The starting design is a 118-residue nanobody whose three CDR loops rest on a mostly helical patch of its target, the Radical SAM core domain of tRNA-2-methylthio-N(6)-dimethylallyladenosine synthase from Deinococcus radiodurans.

Target sequence: PSGKLQAHLTIMRGCDHHCTYCIVPTTRGPQVSRHPDDILRELDMQLAAGVREVTLLGQNVNAYGVDQGAKLKGYPSFADLLRMVGASGIERVKFTTSHPMNFTEDVAAAIGETPAICEFVHLPVQSGSDRVLRRMAREYNREKYLTHIAQIKKHIPDVVLATDIIVGFPGETEEDFQDTLSLYDEVGYDSAYMFIYSPRPGTPSYKHFQDLPRELKTERLQRLIARQKDWSAR

Starting nanobody: ELQLVESGGGLVQAGGSLTVSCAASGFPLRAYFMHWSRQAPGKERELVATIERTGTITYADTVKGRFTISRDNAKNTLYLQMNSLKPEDTAMYYCARSLSSTSDVDYWGQGTQVTVSG

Predicted complex (target, then binder):
Amino acid sequence: PSGKLQAHLTIMRGCDHHCTYCIVPTTRGPQVSRHPDDILRELDMQLAAGVREVTLLGQNVNAYGVDQGAKLKGYPSFADLLRMVGASGIERVKFTTSHPMNFTEDVAAAIGETPAICEFVHLPVQSGSDRVLRRMAREYNREKYLTHIAQIKKHIPDVVLATDIIVGFPGETEEDFQDTLSLYDEVGYDSAYMFIYSPRPGTPSYKHFQDLPRELKTERLQRLIARQKDWSAR
Amino acid sequence: ELQLVESGGGLVQAGGSLTVSCAASGFPLRAYFMHWSRQAPGKERELVATIERTGTITYADTVKGRFTISRDNAKNTLYLQMNSLKPEDTAMYYCARSLSSTSDVDYWGQGTQVTVSG
């Protein structure tokens, strides 16, 4: 409920992606997209209650409308859902993505052409190293990620870009970390959420990989923070 | 419950004017592409006019300059103002919605008859 002008709007439940360090997808079940008329009905109730800003919620909102790899008949794409929500009279729409591969060029176009949608894009990269991304079981590489970034900047020239980075994933070498630093420089993120890898029982990475020394992970984190500060000062 | 209910049809002289309306319930029509289509006896249904969620309007060439589509978002109602009516405008007029310009219509109203005599 909103005692303020902001609310959440759930558009899907569950997640179809699996990664080596995350337990959440296995506990929430497969993805189920919410019907657009139900989403819009809830949004209208929120608007009538005075809400002016919504955050779209789901484990991977960019995958909306494609459940278990199948495009749902009669459902809009996520890009069209954004356009539909943006046309409702809501003043601001925000969302977060957890997997870059679901961020299509049409989503970027929808953001750029729909004034209500905040021109803030959070696109987690996790690592700039193809080797580390493969160990994380991420379904993209550096080149594919950079292609998505280029599409975003094309459609949203003034975009504010944010990301998530995990430092010290098991097996990360100095060369792998340098790939992350170079990717950060190449993209020019406005901000990043930076995490030190922590082993979690029940994840594949905990079961199969040896953790790195804490001092090494902390040193790499400090180097990444310093790079972010240099970029932000520019 | 989702409904599209057309009204305002009737008999009118050639050269006359008529407004048909479509009351939508169960969804906000502003979020969709809204259409008027018509079907004359023995003919295929033809698209007459579209108003996009953004407000952009498109007309069939056969009605351009004579027909005006509009909507009232507060009343959740779509309109078609028809001026300078011709006998060939005689048809059942249907209100419809779609998700986008490339999507099939996902819901049709039952229609309202417009008959132009003379």
């Amino acid at each position: 409920p909103s005692g303020k002008l902001q609310a959440h709007l759930t558009i899907m439940r569950g997640c179809d992606h699996h990664c080596t360090y995350c337990i959440v997808p296995t506990t929430r079940g497969p993805q189920v997209s919410r019907h657009p008329d139900d989403i819009l009905r809830e949004l209208d109730m929120q608007l009538a209650a005075g809400v002016r800003e919504v955050t779209l919620l789901g484990q991977n909102v960019n995958a909306y409308g494609v459940d278990q790899g199948a495009k749902l008949k009669g459902y809009p794409s996520f890009a069209d859902l954004l356009r539909m929500v943006g046309a409702s009279g809501i003043e601001r729409v925000k969302f977060t993505t957890s997997h870059p591969m679901n961020f299509t060029e049409d989503v970027a176009a929808a953001i750029g052409e729909t004034p209500a949608i905040c021109e803030f894009v959070h696109l987690p990269v996790q690592s700039g190293s193809d080797r580390v991304l493969r160990r994380m079981a991420r379904e993209y590489n550096r080149e594919k990620y950079l292609t998505h970034i280029a599409q975003i900047k094309k459609h949203i020239p003034d975009v504010v870009l944010a990301t998530d980075i995990i430092v010290g994933f098991p097996g990360e070498t100095e060369e792998d970390f340098q790939d992350t630093l170079s990717l950060y420089d190449e993209v020019g993120y406005d901000s990043a959420y930076m995490f030190i890898y922590s082993p979690r029982p029940g994840t594949p990475s905990y079961k199969h990989f040896q953790d790195l020394p804490r001092e090494l992970k902390t040193e790499r984190l400090q180097r990444l923070i310093a790079r972010q500060k240099d970029w932000s000062a520019r | 419950e989702l409904q599209l209910v057309e009204s305002g049809g009737g008999l009118v002289q050639a050269g006359g004017s008529l407004t048909v309306s479509c009351a939508a319930s169960g969804f906000p029509l502003r979020a969709y592409f809204m259409h008027w289509s018509r079907q004359a006896p023995g003919k295929e249904r033809e698209l007459v006019a579209t108003i996009e969620r953004t407000g952009t309007i498109t007309y069939a060439d056969t009605v351009k300059g004579r027909f005006t589509i509009s909507r009232d978002n507060a009343k959740n109602t779509l309109y078609l103002q028809m001026n300078s009516l011709k006998p060939e405008d005689t048809a059942m007029y249907y209100c419809a919605r779609s998700l986008s310009s490339t999507s099939d219509v996902d819901y049709w109203g039952q229609g309202t008859q417009v008959t132009v005599s003379g």

Numbering runs sequentially along each chain, not by an antibody scheme. In the binder's CDR1, P28 touches target L40, A31 touches M84, and R30 lies against S88 while forming a salt bridge with D44. Binder Y32 meets target L40 and M84 and hydrogen-bonds to D37. From CDR2, R53 leans on target R83. From CDR3, R97 pairs with target D37, and L99 nestles against Y75, P76 and M84.

Every structure and every shift in binding here is a computational estimate, not a measurement. Each design modifies the best so far, called the incumbent.

## Design 1: Position 53

What happens with R to Y at position 53?

Prediction: Binding becomes far less likely, by the model. Binder R53 lies against target R83, and tyrosine removes that meeting of like charges, yet no reliable pose emerges. A rigid ring may fit poorly here.

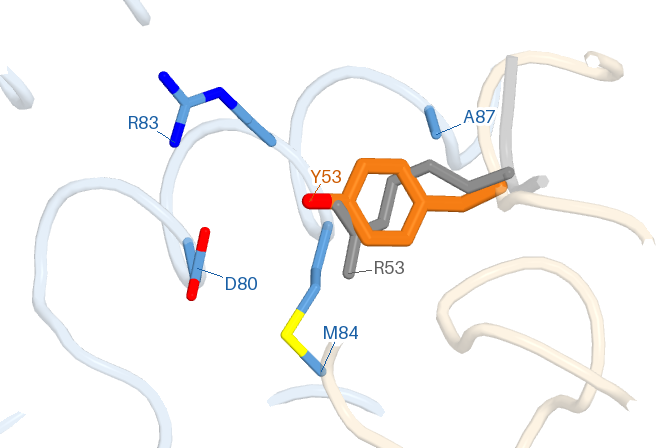
R to Y at position 53, with the old side chain gray, the new one orange, and target D80, R83, M84 and A87 blue. Each close-up shows one of several predicted models, with close polar atoms joined by dashes; only those that persist from model to model count as bonds in the text.

## Design 2: Position 32

How does Y to A at position 32 fare?

Prediction: Predicted affinity decreases sharply, and the nanobody cannot be placed with confidence. Alanine has neither the hydroxyl that bonds to target D37 nor the ring that covers L40 and M84.

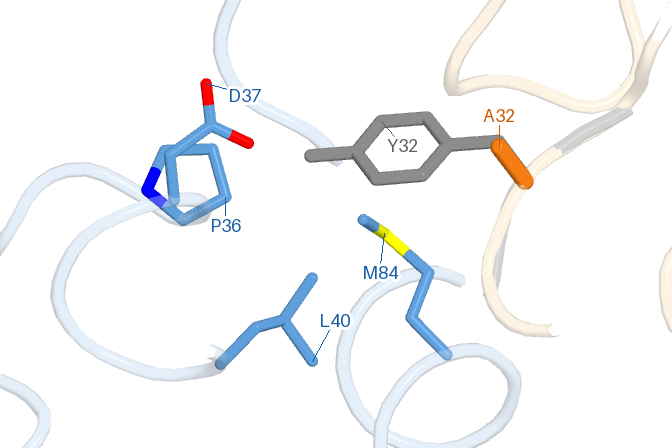
Y to A at position 32, overlaid on the earlier pose beside target D37, L40 and M84.

## Design 3: Positions 30 and 32

What about R to E at position 30 together with Y to F at position 32?

Prediction: The pair is predicted to diminish binding greatly, leaving no dependable pose. Glutamate would face target D44 with a like charge, and phenylalanine cannot hydrogen-bond to D37. This design alone cannot apportion the blame.

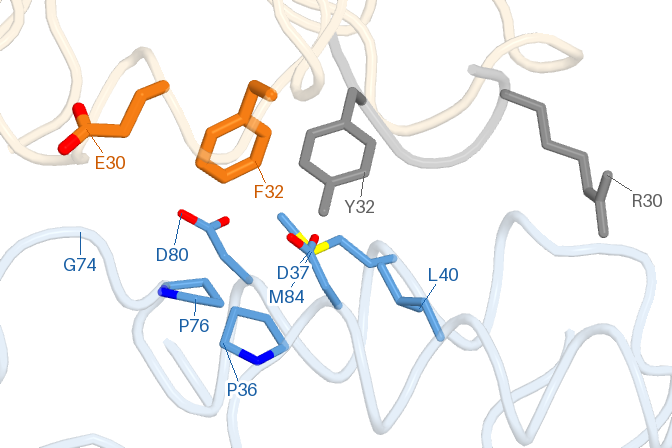
R to E at position 30 and Y to F at position 32, with target D37, L40 and M84.

## Design 4: Position 30

What does R to P at position 30 do?

Prediction: This design is much less likely to bind, by the model, and its placement is uncertain. Proline cannot keep the salt bridge to target D44, and its constrained backbone may also distort CDR1.

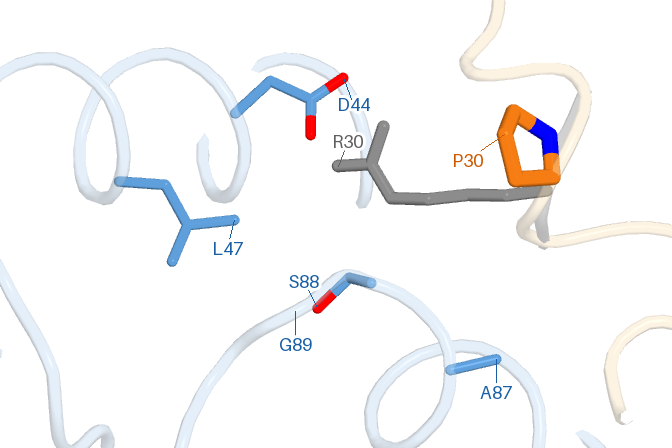
R to P at position 30, overlaid on the earlier pose near target D44 and S88.

## Design 5: Position 32

And Y to F at position 32 on its own?

Prediction: Predicted affinity decreases steeply, with no convincing pose. A ring is still available for target L40 and M84, so the missing hydroxyl, and probably its bond to D37, appears decisive. The starting design remains the incumbent.

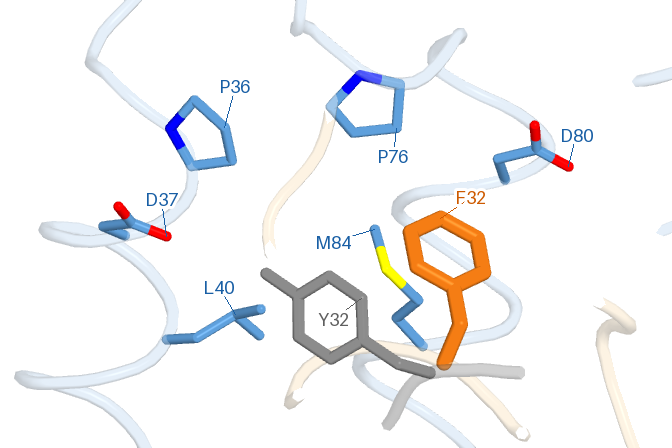
Y to F at position 32, among target D37, L40 and M84.

## Design 6: Position 99

What follows from L to Y at position 99?

Prediction: The change is predicted to boost binding and is carried forward. Tyrosine keeps leucine's contacts with target Y75, P76 and M84, reaches P36 and G74, and hydrogen-bonds to the G74 backbone. A broad ring seems to cover this largely nonpolar surface more fully.

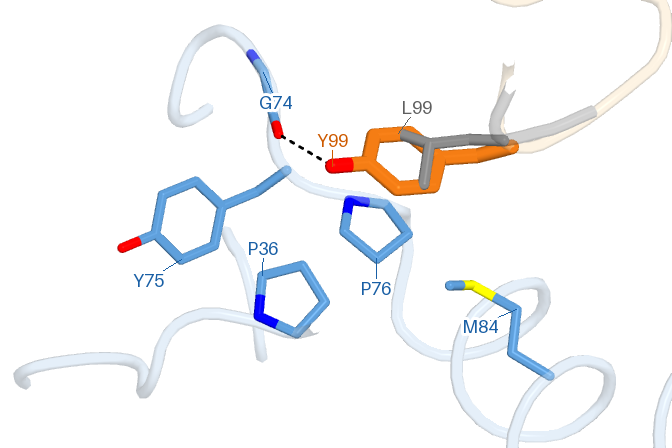
L to Y at position 99, with target P36, G74, Y75, P76 and M84.

## Design 7: Positions 53 and 99

How do R to N at position 53 and Y to F at position 99 perform together?

Prediction: Predicted affinity increases, and both changes join the incumbent. Binder N53 touches target A87 in place of R83, while F99 keeps the ring's contacts without the hydrogen bond. Elsewhere, the backbone of binder G26 gains a hydrogen bond to target R41, and binder R30 loses one to the A87 backbone. A small neutral residue may be more comfortable near R83, but neither change can be credited separately.

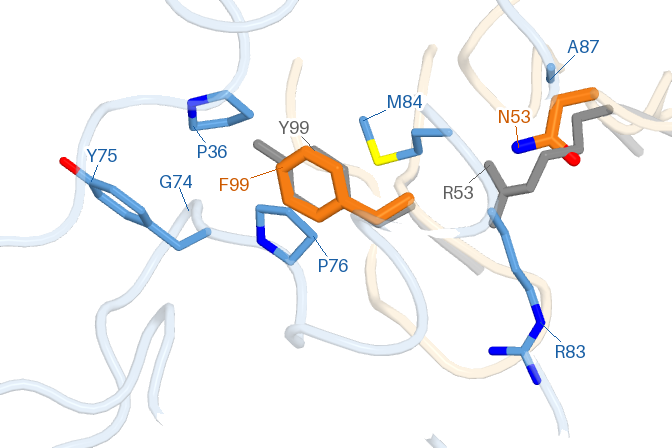
R to N at position 53 and Y to F at position 99, with target G74, Y75, R83 and A87.

## Design 8: Position 31

What is the effect of A to Q at position 31?

Prediction: By the model, the nanobody is far less likely to bind. Alanine's methyl sits against target L40 and M84, whereas glutamine yields no trustworthy pose. A longer, polar side chain probably crowds this hydrophobic spot.

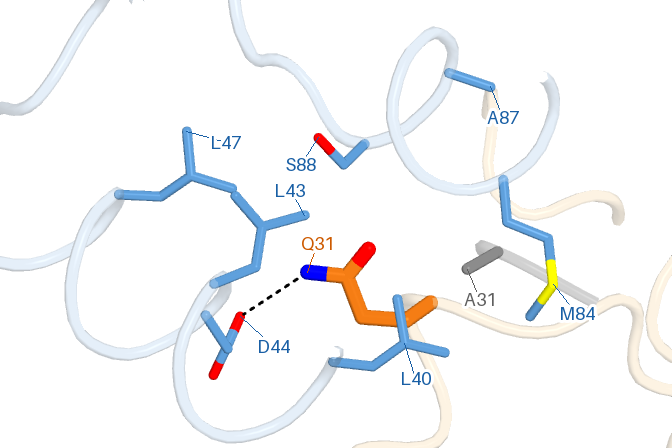
A to Q at position 31, near target L40, L43 and M84.

## Design 9: Position 30

How does R to W at position 30 compare?

Prediction: Predicted affinity decreases. Tryptophan lies against target A87 and S88 but gives up arginine's hydrogen bond to the S88 backbone, and binder F99 loses touch with target P36. The extra packing apparently does not repay those losses.

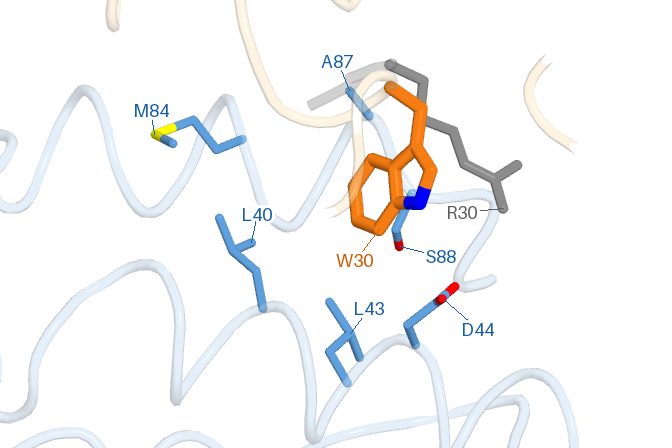
R to W at position 30, beside target D44, A87 and S88.

## Design 10: Position 26

What comes of G to W at position 26?

Prediction: This design is more likely to bind, by the model, and becomes the incumbent. The backbone hydrogen bond to target R41 persists, and the new side chain now rests on that arginine too. Aromatic rings pair well with arginine, which may explain the gain.

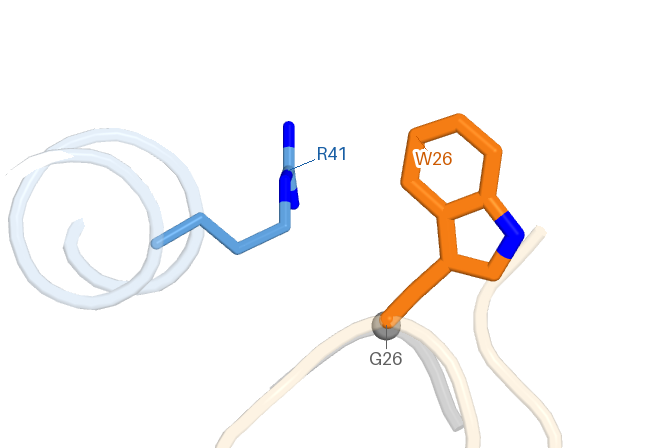
G to W at position 26, next to target R41.

## Design 11: Position 97

What about R to N at position 97?

Prediction: It is predicted to diminish binding severely. The salt bridge with target D37 disappears, and the shorter, neutral asparagine finds no lasting partner. The nanobody shifts and its F99 leaves target G74, suggesting that the bridge helps hold CDR3 in place.

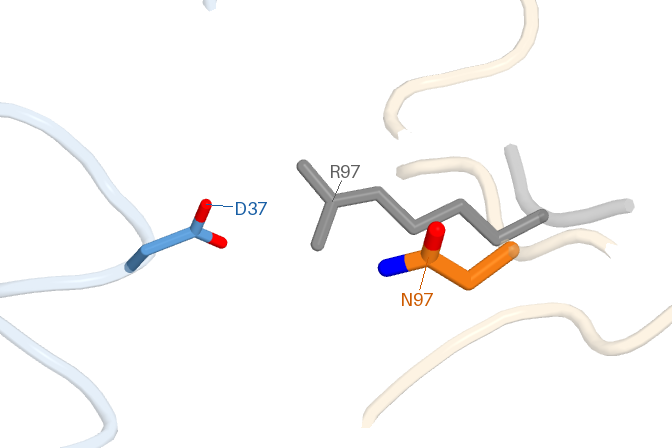
R to N at position 97, with target D37.

## Design 12: Position 30

Where does R to M at position 30 lead?

Prediction: The design is less likely to bind, by the model. In the incumbent, R30 pairs with target D44 and hydrogen-bonds to the S88 backbone. Methionine keeps only the packing against S88, so length and flexibility seem insufficient without arginine's charged tip.

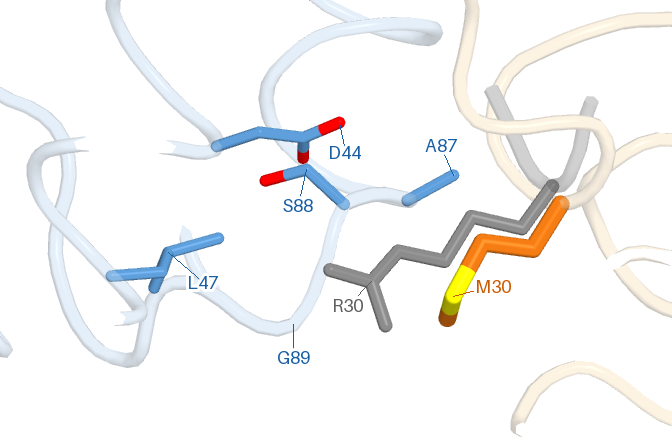
R to M at position 30, near target D44 and S88.

## Design 13: Position 28

How does P to I at position 28 turn out?

Prediction: Predicted affinity decreases. Isoleucine still touches target L40 but trades D44 for R41. Although binder F99 gains contact with target D80, CDR1 loosens: W26 comes off target R41, R30 loses its bond to the S88 backbone, and A31 leaves M84. Proline may be shaping the loop for its neighbours.

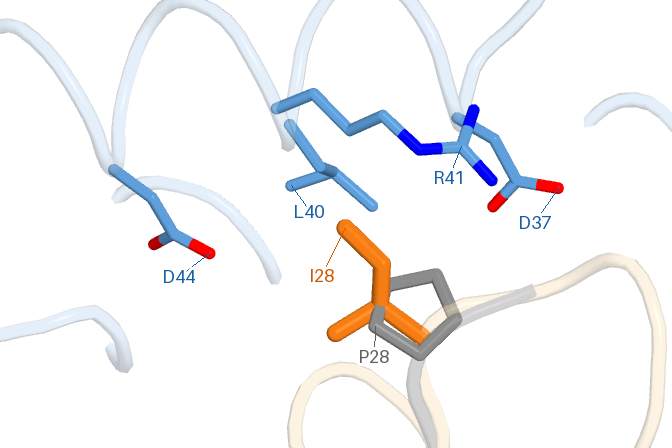
P to I at position 28, with the old binder overlaid on the new pose near target L40, R41 and D44.

## Design 14: Position 28

And P to Y at position 28?

Prediction: This change is predicted to diminish binding greatly. Tyrosine touches only target R41, giving up both L40 and D44, while the same contacts change elsewhere as with isoleucine. Its bulk and the loss of L40 may account for the larger drop.

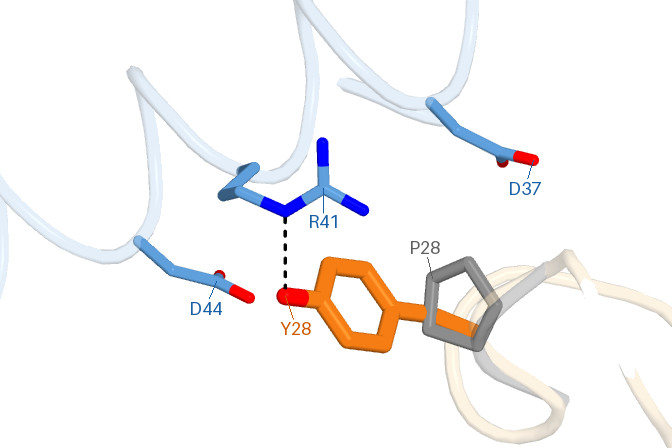
P to Y at position 28, with the old binder overlaid on the new pose beside target D37, R41 and D44.

## Design 15: Position 99

What happens with F to W at position 99?

Prediction: Predicted affinity increases, and the change is kept. Tryptophan meets the same target residues as phenylalanine: P36, G74, Y75, P76 and M84. Its larger face may cover them better, though the contacts alone do not explain the gain.

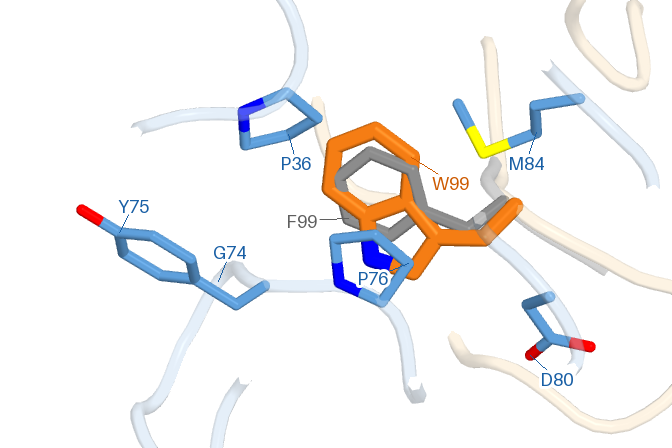
F to W at position 99, against target P36, G74, Y75, P76 and M84.

## What the predictions favor

Design 15 is the best overall and is far more likely to bind than the start, by the model. It carries G to W at position 26, R to N at position 53 and L to W at position 99.

Final nanobody: ELQLVESGGGLVQAGGSLTVSCAASWFPLRAYFMHWSRQAPGKERELVATIENTGTITYADTVKGRFTISRDNAKNTLYLQMNSLKPEDTAMYYCARSWSSTSDVDYWGQGTQVTVSG

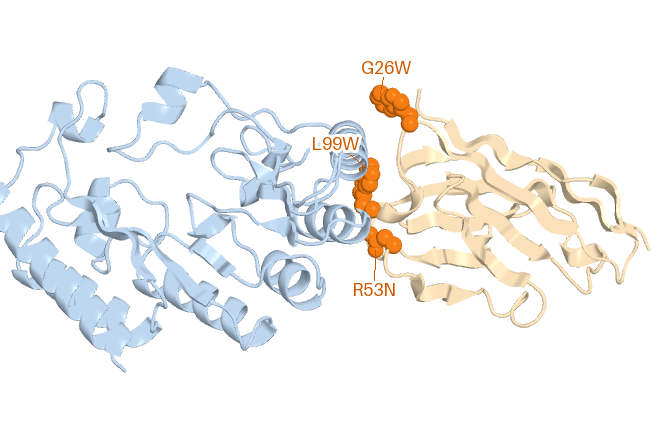
The final complex, with the target pale blue, the binder pale orange, and side chains that differ from the start as orange spheres.

The predictions favor a binder that meets target D37 with both a tyrosine hydroxyl at position 32 and an arginine at 97. They also favor broad aromatic side chains in two places: at 99, over target P36, G74 to P76 and M84, and at 26, against target R41.

Near target L40, compact residues do best, with proline at binder position 28 and alanine at 31. Arginine outperforms every replacement tried at 30, although its polar contacts with target D44 and S88 come and go, and the final model shows only packing against S88. Asparagine at 53 suits the modelled interface, but its own contribution is untested.

The predictions argue against bulkier residues at 28 and 31, tyrosine at 53, giving up the arginine at 30, and removing either partner of target D37.